# Shaping an antibody Fv against a Tox-REase-3 domain-containing protein

The target is a Tox-REase-3 domain-containing protein: MPKSGKEHGEVGKQYEVDVREKTGGQSEIIDDKEIDSVTDEALIQAKDSNSAIYKPQNFLNKKTRNQIKNTIKMAAERNKHAEFWFKKEPHPDILQYIEEKGGKVIVWSKE

The starting Fv, numbered sequentially along each chain: VH: EVKLVESGGDLVKPGGSLKLSCAASGFTFSSYYMSWVRQTPDKRLEWVATINSRGGIKYYPDSVKGRFTISRDNAKNTLYLQIDSLKSEDTAIYFCARTVTGPYFDYWGQGTSVTVSS VL: DIVMTQSPATLSVTPGDRVSLSCRASQTVEAFLHWYQQKSHESPRLLIKFDDTLESGIPSRFSGSGSGSDFTLSINSVEPEDVGVYYCQNRNGNRMTFGGGTKLEIK

In silico complex, binder last:
């Protein structure tokens, strides 16, 4: 049975919960865009995706690029950092993309 | 300041060989991928080789594969390009360029000129 | 390999003009489109990386836009020092390809 977008989304949701617990933030919707954890210091998006490891051009599709740029813009407007948390080390091209757009990459997993 | 200085360009005959060098300074050379990019007389740019930071992985386009060999000496902060079986279409200015595992060339040397003529 | 097609081949303008330089990829390209400027007798210089991110030290009159297979470099008010050739460049897998260039001239 092929992997569905529903299954992919559900896997990503647990990592979002883990990151909120780790960072002490809350999920918020800002300008109709979901931010996975908002803290005093950061707007945080959590990513648990195989394409972030193996298929960087697939990961960096239009939706993901817009999310990254919008999160960075919103964070800068609020004098906060934009942080992108990955469960596993992402492909170097993704690291380079996020850093050059002004975001921070954090690699962390619960265990 | 990042500095890349190429040398070794010359006038050579078809079928000959040439070794180009690029002296790097102003950055931690061993942390960066390095590339050679050439510019032909019609001003077109062509990527011809990339080597990873440790020197174990090398990439080439099909047009030069088997004839060009990129190498590096991290102890000497020097990048090399060995060009064998030279053809007239290899006539170009050869630039040394820095890449950070990333998809672009952020610093370029001044270039060294290779002319292949009978 | 991806073919990068730039147009026009030559663009003649007056200082102060707003100009746009086109780069089209032979297939959809996500995020890995970069722009370079080469002035006469100089090495190429990185202008724009990842479609639209301006390299440090590059004047703000330069901007990049586009997505998919169609990309644009814009100069909102051309200055005489902008004369040169502009190249787009893509990375796909471990291969890198350049467009053929657009020559920018001042009338």
């Amino acid at each position: 049975m092929p992997k569905s977008g529903k299954e992919h989304g559900e896997v990503g949701k647990q990592y979002e919960v883990d990151v909120r617990e780790k960072t002490g933030g809350q999920s918020e919707i800002i300008d109709d865009k979901e931010i996975d954890s908002v803290t005093d210091e950061a707007l945080i998006q959590a990513k648990d995706s195989n394409s972030a490891i193996y298929k960087p051009q697939n990961f960096l599709n239009k939706k993901t690029r817009n999310q990254i740029k919008n999160t960075i813009k919103m964070a800068a407007e609020r004098n906060k950092h934009a942080e992108f948390w990955f469960k596993k080390e992402p492909h170097p091209d993704i690291l380079q993309y996020i850093e050059e757009k002004g975001g921070k990459v954090i690699v962390w997993s619960k265990e | 300041e990042v500095k890349l200085v190429e040398s070794g360009g010359d006038l050579v005959k078809p079928g000959g060989s040439l070794k180009l060098s690029c002296a790097a300074s102003g950055f931690t050379f061993s942390s960066y991928y390095m590339s050679w990019v050439r510019q032909t007389p019609d001003k077109r740019l062509e990527w011809v080789a990339t080597i990873n930071s440790r020197g174990g992985i090398k990439y080439y386009p099909d047009s030069v594969k088997g004839r060009f060999t990129i190498s590096r000496d991290n102890a000497k902060n020097t990048l090399y390009l060995q060009i064998d079986s030279l053809k007239s279409e290899d006539t170009a200015i050869y630039f040394c360029a820095r890449t950070v595992t990333g998809p672009y060339f952020d610093y370029w040397g001044q270039g060294t000129s290779v002319t292949v003529s009978s | 390999d991806i073919v990068m097609t730039q147009s026009p081949a030559t663009l003649s303008v007056t200082p102060g003009d707003r100009v746009s330089l086109s780069c089209r990829a032979s297939q959809t390209v996500e995020a890995f489109l970069h722009w370079y400027q080469q002035k006469s007798h100089e090495s190429p210089r990185l202008l724009i990386k990842f479609d639209d991110t301006l390299e440090s030290g590059i004047p703000s009159r330069f901007s990049g836009s586009g997505s998919g297979s169609d990309f644009t470099l814009s100069i909102n008010s051309v200055e005489p020092e902008d004369v040169g050739v502009y190249y787009c460049q893509n990375r796909n897998g471990n291969r890198m390809t350049f467009g053929g260039g657009t020559k920018l001239e001042i009338k």

All structures and binding effects here are computed, and none has been tested by experiment.

## Aromatic residues of the light chain

The first step is L:Phe32→Pro (L: and H: mark the binder's light and heavy chains; target residues have no prefix). Predicted binding deteriorates versus the reference, meaning the best design so far, here the starting Fv. In CDR-L1, the phenyl ring rests against Gln57, Leu60 and Asp93. With proline, no reliable bound structure emerges, plausibly because it removes that broad surface and constrains the backbone. Phenylalanine stays.

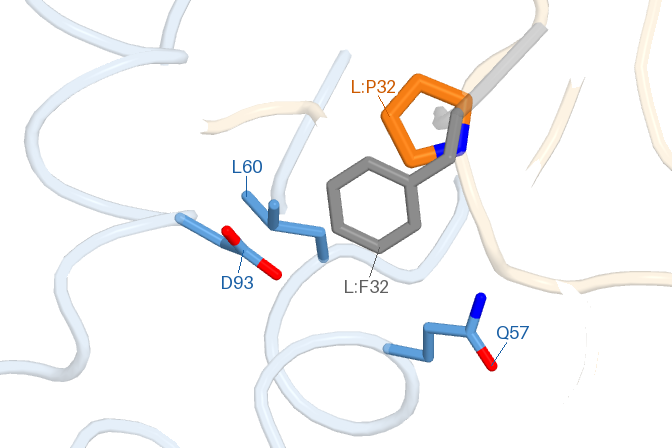
L:Phe32→Pro overlaid on the earlier pose, with the old side chain gray, the new one orange, and target Gln57, Leu60 and Asp93 blue. The close-ups each come from a single predicted structure, whose polar contacts are dashed; the text goes by what most predictions agree on, which may be fewer bonds.

Now take the L:Phe50→Ile variant: it is predicted to bind worse. This CDR-L2 phenylalanine lies across Gln96, Tyr97 and Glu100 and makes a backbone hydrogen bond to Lys101. The variant cannot be placed with confidence, but a smaller, branched side chain probably covers this helical surface less well. The ring is retained.

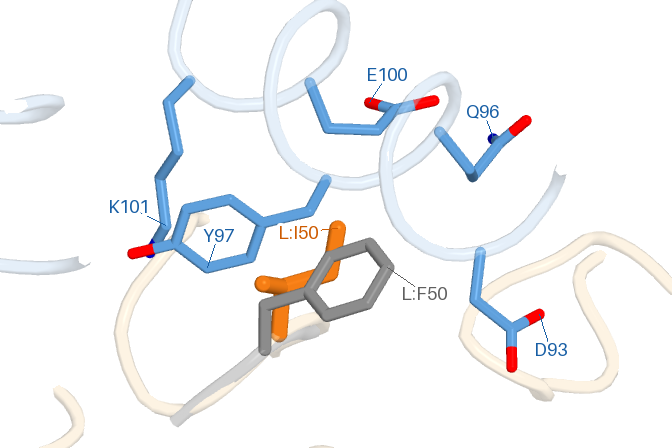
L:Phe50→Ile overlaid on the earlier pose, near Gln96, Tyr97, Glu100 and Lys101.

## CDR-H3 and CDR-L1

Swap in H:Val100→Arg and the Fv becomes a stronger binder in the prediction. Valine in CDR-H3 only grazes Gln96, whereas the long, positively charged arginine reaches Glu99 and forms a salt bridge. Greater reach may be the advantage. This variant becomes the reference.

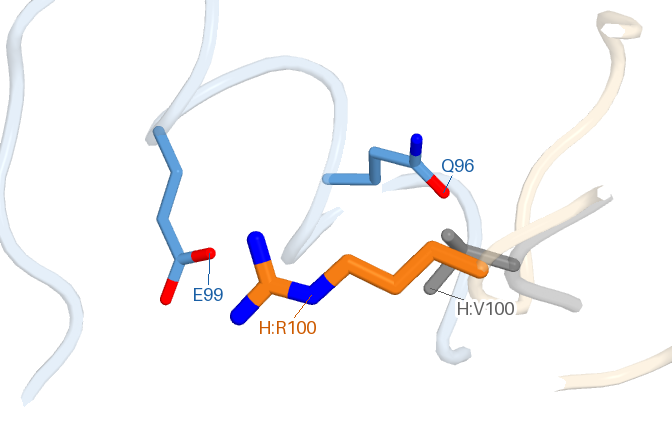
H:Val100→Arg with Gln96 and Glu99.

The computed affinity of H:Pro103→Leu/L:Phe32→Glu is far lower than the reference's. Beforehand, H:Pro103 sits against Gln96 and L:Phe32 covers Gln57, Leu60 and Asp93; afterwards, the binding geometry is uncertain. A carboxylate beside hydrophobic Leu60 and acidic Asp93 looks unfavorable, although this step cannot separate the two replacements. Neither is kept.

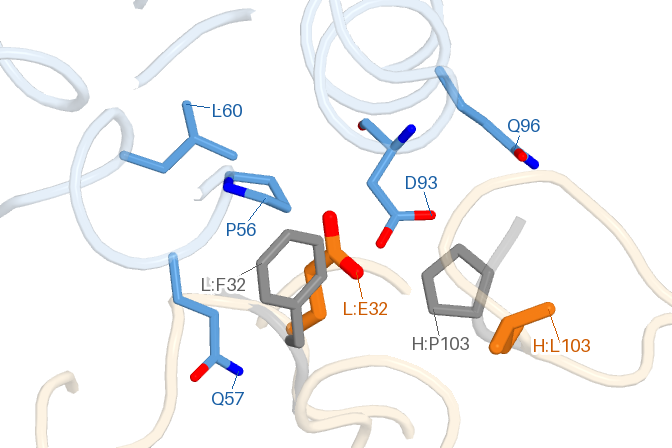
H:Pro103→Leu/L:Phe32→Glu overlaid on the earlier pose, near Gln57, Leu60, Asp93 and Gln96.

With H:Arg100→Lys/L:Ala31→Pro, predicted binding holds steady. Lysine keeps the charge but loses the Glu99 bridge and merely brushes Gln96, while H:Tyr104 stops packing against Gln96. In CDR-L1, alanine touches only Tyr97, and proline adds Leu60 and Arg65. The gains and losses may cancel, or each may matter little. The reference stands.

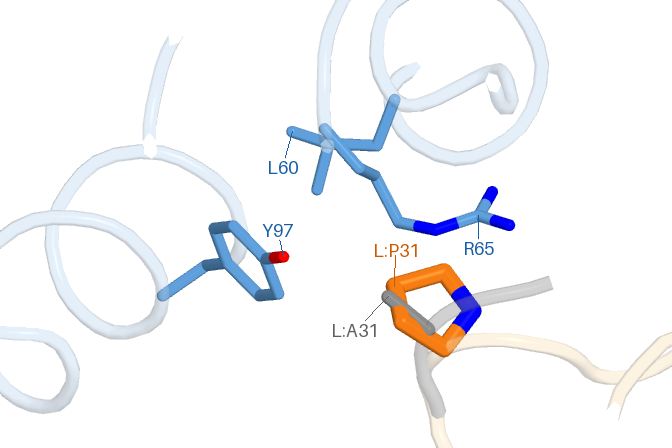
L:Ala31→Pro with Leu60, Arg65 and Tyr97.

Consider H:Thr101→Asn/L:Glu30→Gln: it is expected to bind worse. In the reference, the threonine leans on Pro92 and the glutamate pairs with Arg65. The variant's contacts are unresolved, but neutral glutamine cannot form a salt bridge, and asparagine lacks threonine's methyl group for meeting a proline ring. Either could contribute, and both are dropped.

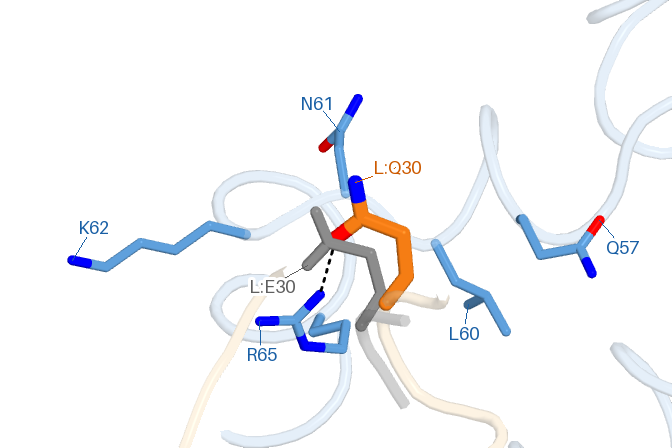
L:Glu30→Gln with nearby target residues, including Gln57, Lys62 and Arg65.

Introduce L:Ala31→Pro alone and modelled binding ends up about level with the reference. Proline again adds Leu60 and Arg65 to the Tyr97 contact, so touching more residues is not automatically a gain. This also suggests that proline was masking no large cost of H:Arg100→Lys, and that the Glu99 bridge is dispensable. The reference is unchanged.

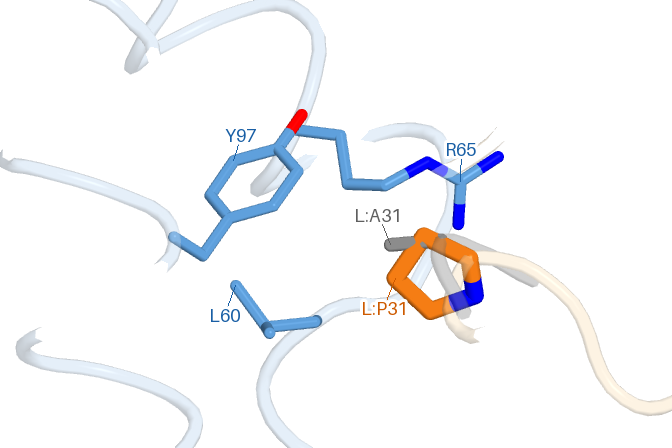
The single replacement L:Ala31→Pro beside Leu60, Arg65 and Tyr97.

For H:Pro103→Leu/H:Tyr104→Phe, predicted affinity is far higher than the reference's. Leucine keeps proline's contact with Gln96 and extends to Asp93. Phenylalanine gives up tyrosine's hydrogen bonds to Gln96 and Glu100 but lies against both residues. Polar side chains have hydrocarbon stems, and this helix may reward covering them more than bonding to their tips. Both replacements enter the reference, their separate shares unknown. Leucine's presence here points toward L:Phe32→Glu as the problem in the earlier pairing.

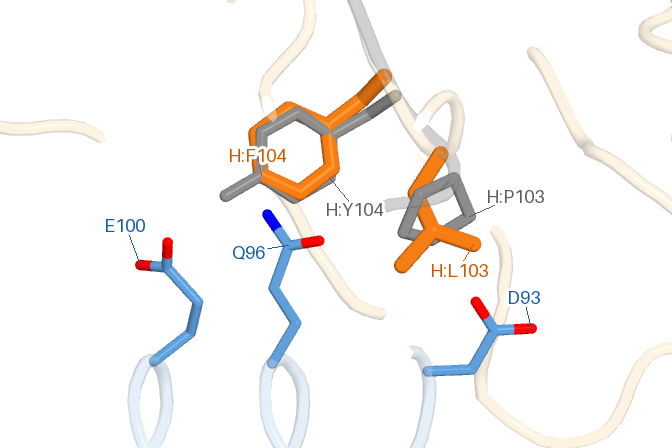
H:Pro103→Leu/H:Tyr104→Phe with Asp93, Gln96 and Glu100.

With H:Leu103→Tyr/L:Glu30→Leu, computed binding deteriorates sharply, and no dependable complex is obtained. The reference has H:Leu103 against Asp93 and Gln96, and L:Glu30 both touching and charge-paired with Arg65. Tyrosine may be too bulky for the first site, while leucine offers no charge to the second. Both are discarded.

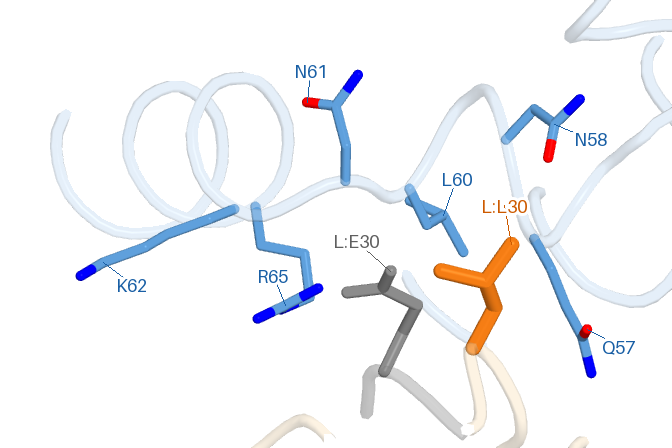
L:Glu30→Leu overlaid on the earlier pose, near Gln57, Leu60, Lys62 and Arg65.

## The light-chain loops and the interface margins

Turn to L:Asp51→Ser: it is predicted to bind far worse. In the current reference, this CDR-L2 aspartate forms a salt bridge with Lys101, whereas the uncharged serine makes no lasting target contact. H:Leu103 also loses its hold on Asp93 and Gln96, which suggests that one light-chain replacement can alter how the heavy chain sits. Aspartate stays.

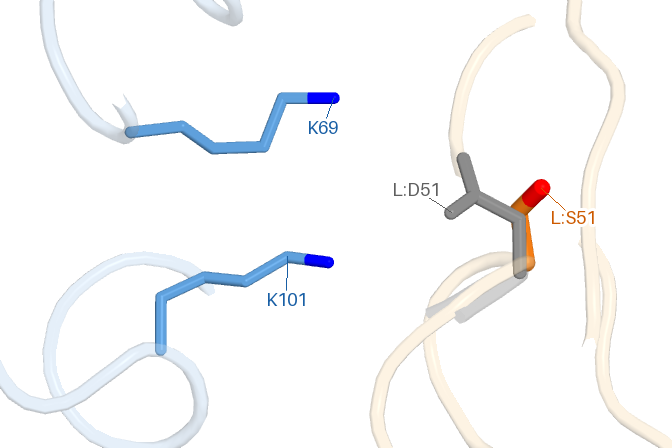
L:Asp51→Ser with Lys69 and Lys101.

Swap in H:Leu103→Pro/L:Phe32→Leu and the Fv is modelled as a far weaker binder, with no well-defined placement. Both original side chains meet Asp93, with H:Leu103 also on Gln96 and L:Phe32 on Leu60. Shrinking both probably loosens this shared patch, even though the replacements remain nonpolar. Neither is carried forward.

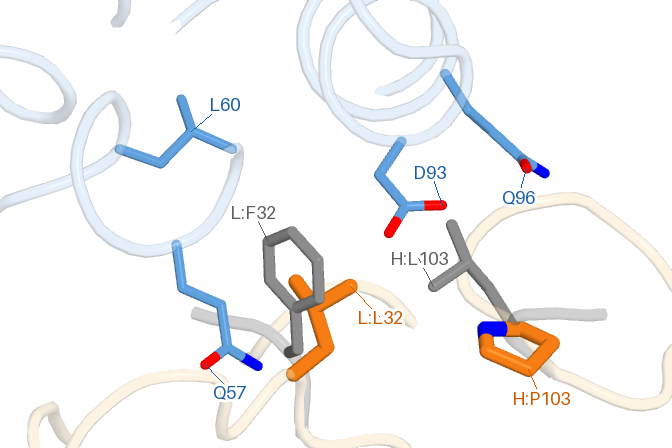
H:Leu103→Pro/L:Phe32→Leu overlaid on the earlier pose, near Gln57, Leu60, Asp93 and Gln96.

The expected affinity of L:Ala31→Pro/L:Met96→Ile is higher than the reference's. Proline once more reaches Leu60 and Arg65 as well as Tyr97, and now L:Thr28 and L:Glu30 gain backbone hydrogen bonds to Gln57. Neither residue at L:96, in CDR-L3, engages the target consistently. Since proline alone was neutral earlier, the gain may reflect an indirect effect of isoleucine or the since-altered CDR-H3. The pair joins the reference.

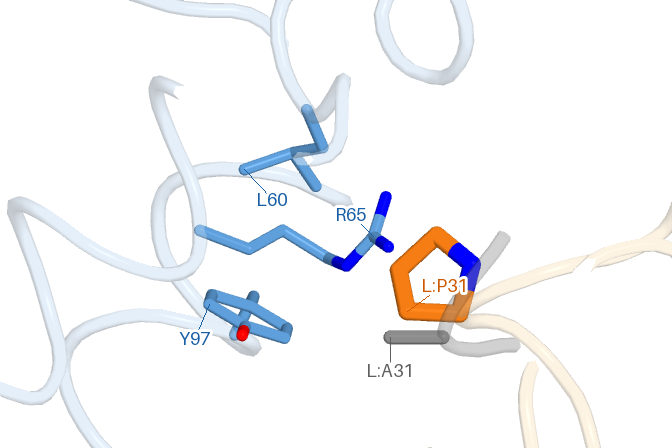
L:Ala31→Pro shown with Leu60, Arg65 and Tyr97.

With H:Arg54→Gly/L:Glu55→Gln, predicted binding is essentially unchanged. These CDR-H2 and CDR-L2 positions have no persistent target contact before or after, which may be why removing their charges matters little. L:Thr53 gains packing against Lys101 without evident benefit, and the reference stands.

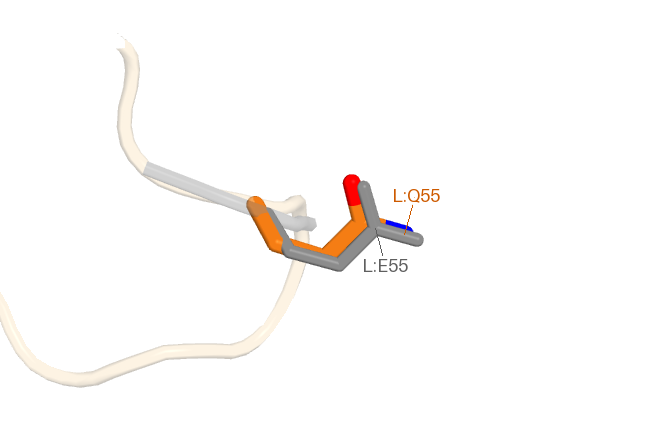
L:Glu55→Gln, with no target residue near enough to draw.

Next comes H:Ser53→Asp/L:Val29→Ile/L:Asp51→Glu: it is computed to bind better. Isoleucine, like valine, only skims Gln57, and the other two positions hold no stable contact in either form. Note that L:Asp51 has already lost its Lys101 bridge in the reference. The contacts do not explain the gain, and all three replacements are kept together.

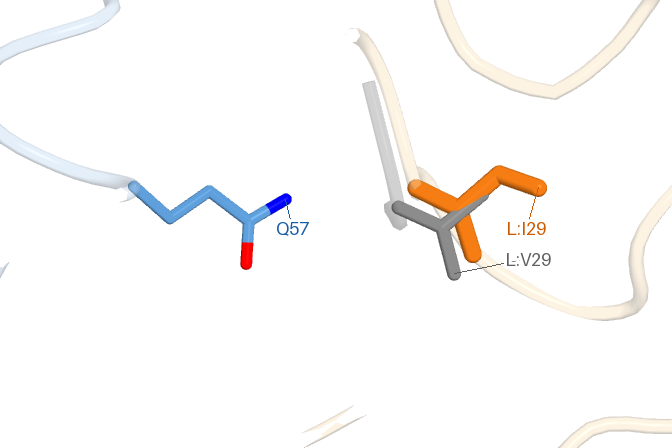
L:Val29→Ile beside Gln57.

Introduce H:Lys58→Thr/H:Phe105→Leu/L:Glu30→Gly and predicted binding ends up far weaker. Glycine loses glutamate's packing and salt bridge with Arg65, along with the backbone hydrogen bond to Gln57. The two heavy-chain positions lack steady target contacts either way, yet CDR-H3 engages differently: H:Leu103 leaves Asp93 and Gln96, H:Arg100 bridges to Glu100, and H:Thr101 gains a backbone hydrogen bond to Gln96. Losing the glutamate is a plausible cause, though H:Phe105 may also support its loop. None is adopted.

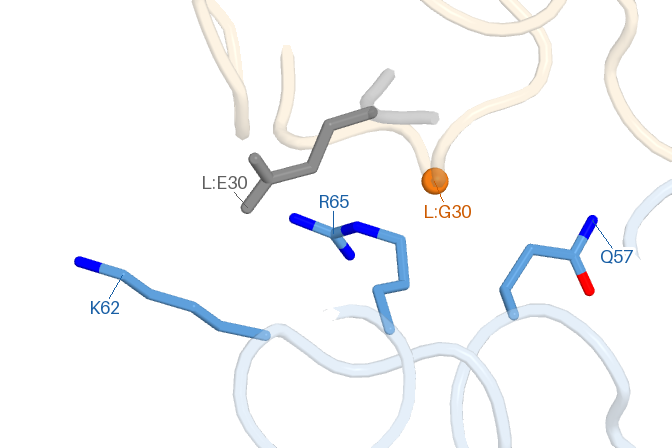
L:Glu30→Gly with Gln57, Lys62 and Arg65.

## The whole interface

The best design carries H:Ser53→Asp/H:Val100→Arg/H:Pro103→Leu/H:Tyr104→Phe and L:Val29→Ile/L:Ala31→Pro/L:Asp51→Glu/L:Met96→Ile. It is predicted to bind far better than the start, through a confidently modelled interface.

Its sequence: VH: EVKLVESGGDLVKPGGSLKLSCAASGFTFSSYYMSWVRQTPDKRLEWVATINDRGGIKYYPDSVKGRFTISRDNAKNTLYLQIDSLKSEDTAIYFCARTRTGLFFDYWGQGTSVTVSS VL: DIVMTQSPATLSVTPGDRVSLSCRASQTIEPFLHWYQQKSHESPRLLIKFEDTLESGIPSRFSGSGSGSDFTLSINSVEPEDVGVYYCQNRNGNRITFGGGTKLEIK

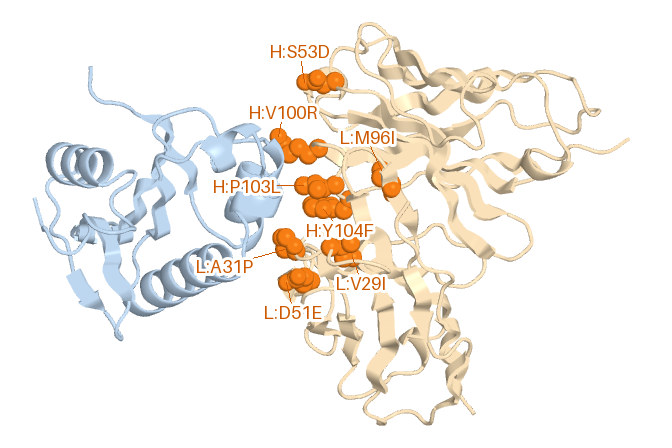
The final complex, with the target pale blue, the binder pale orange, and side chains that differ from the start as orange spheres.

The predictions favor nonpolar cover over a largely helical, polar surface. That means aromatic rings at L:32, over Gln57, Leu60 and Asp93, and at L:50, over Gln96, Tyr97 and Glu100. It also means the pair H:Leu103 and H:Phe104 around Gln96. Arginine is preferred to valine at H:100, where it finally rests against Gln96 rather than bridging to Glu99, while H:Thr101 hydrogen-bonds to Gln96. L:Pro31 is favored in combination with L:Ile96.

Around this patch, the favored models match charges: L:Glu30 with Arg65, L:Asp52 with Lys69 and Lys101, L:Lys49 with Glu100, and L:Arg91 with Asp93. Of these, only L:30 is varied, always alongside other replacements, and every variant lacking its acid fares worse. An acidic residue also appears preferable at L:51.

The predictions argue against shrinking the two light-chain rings, removing the negative charge at L:30 or L:51, and dislodging H:Leu103, even when new polar contacts appear elsewhere.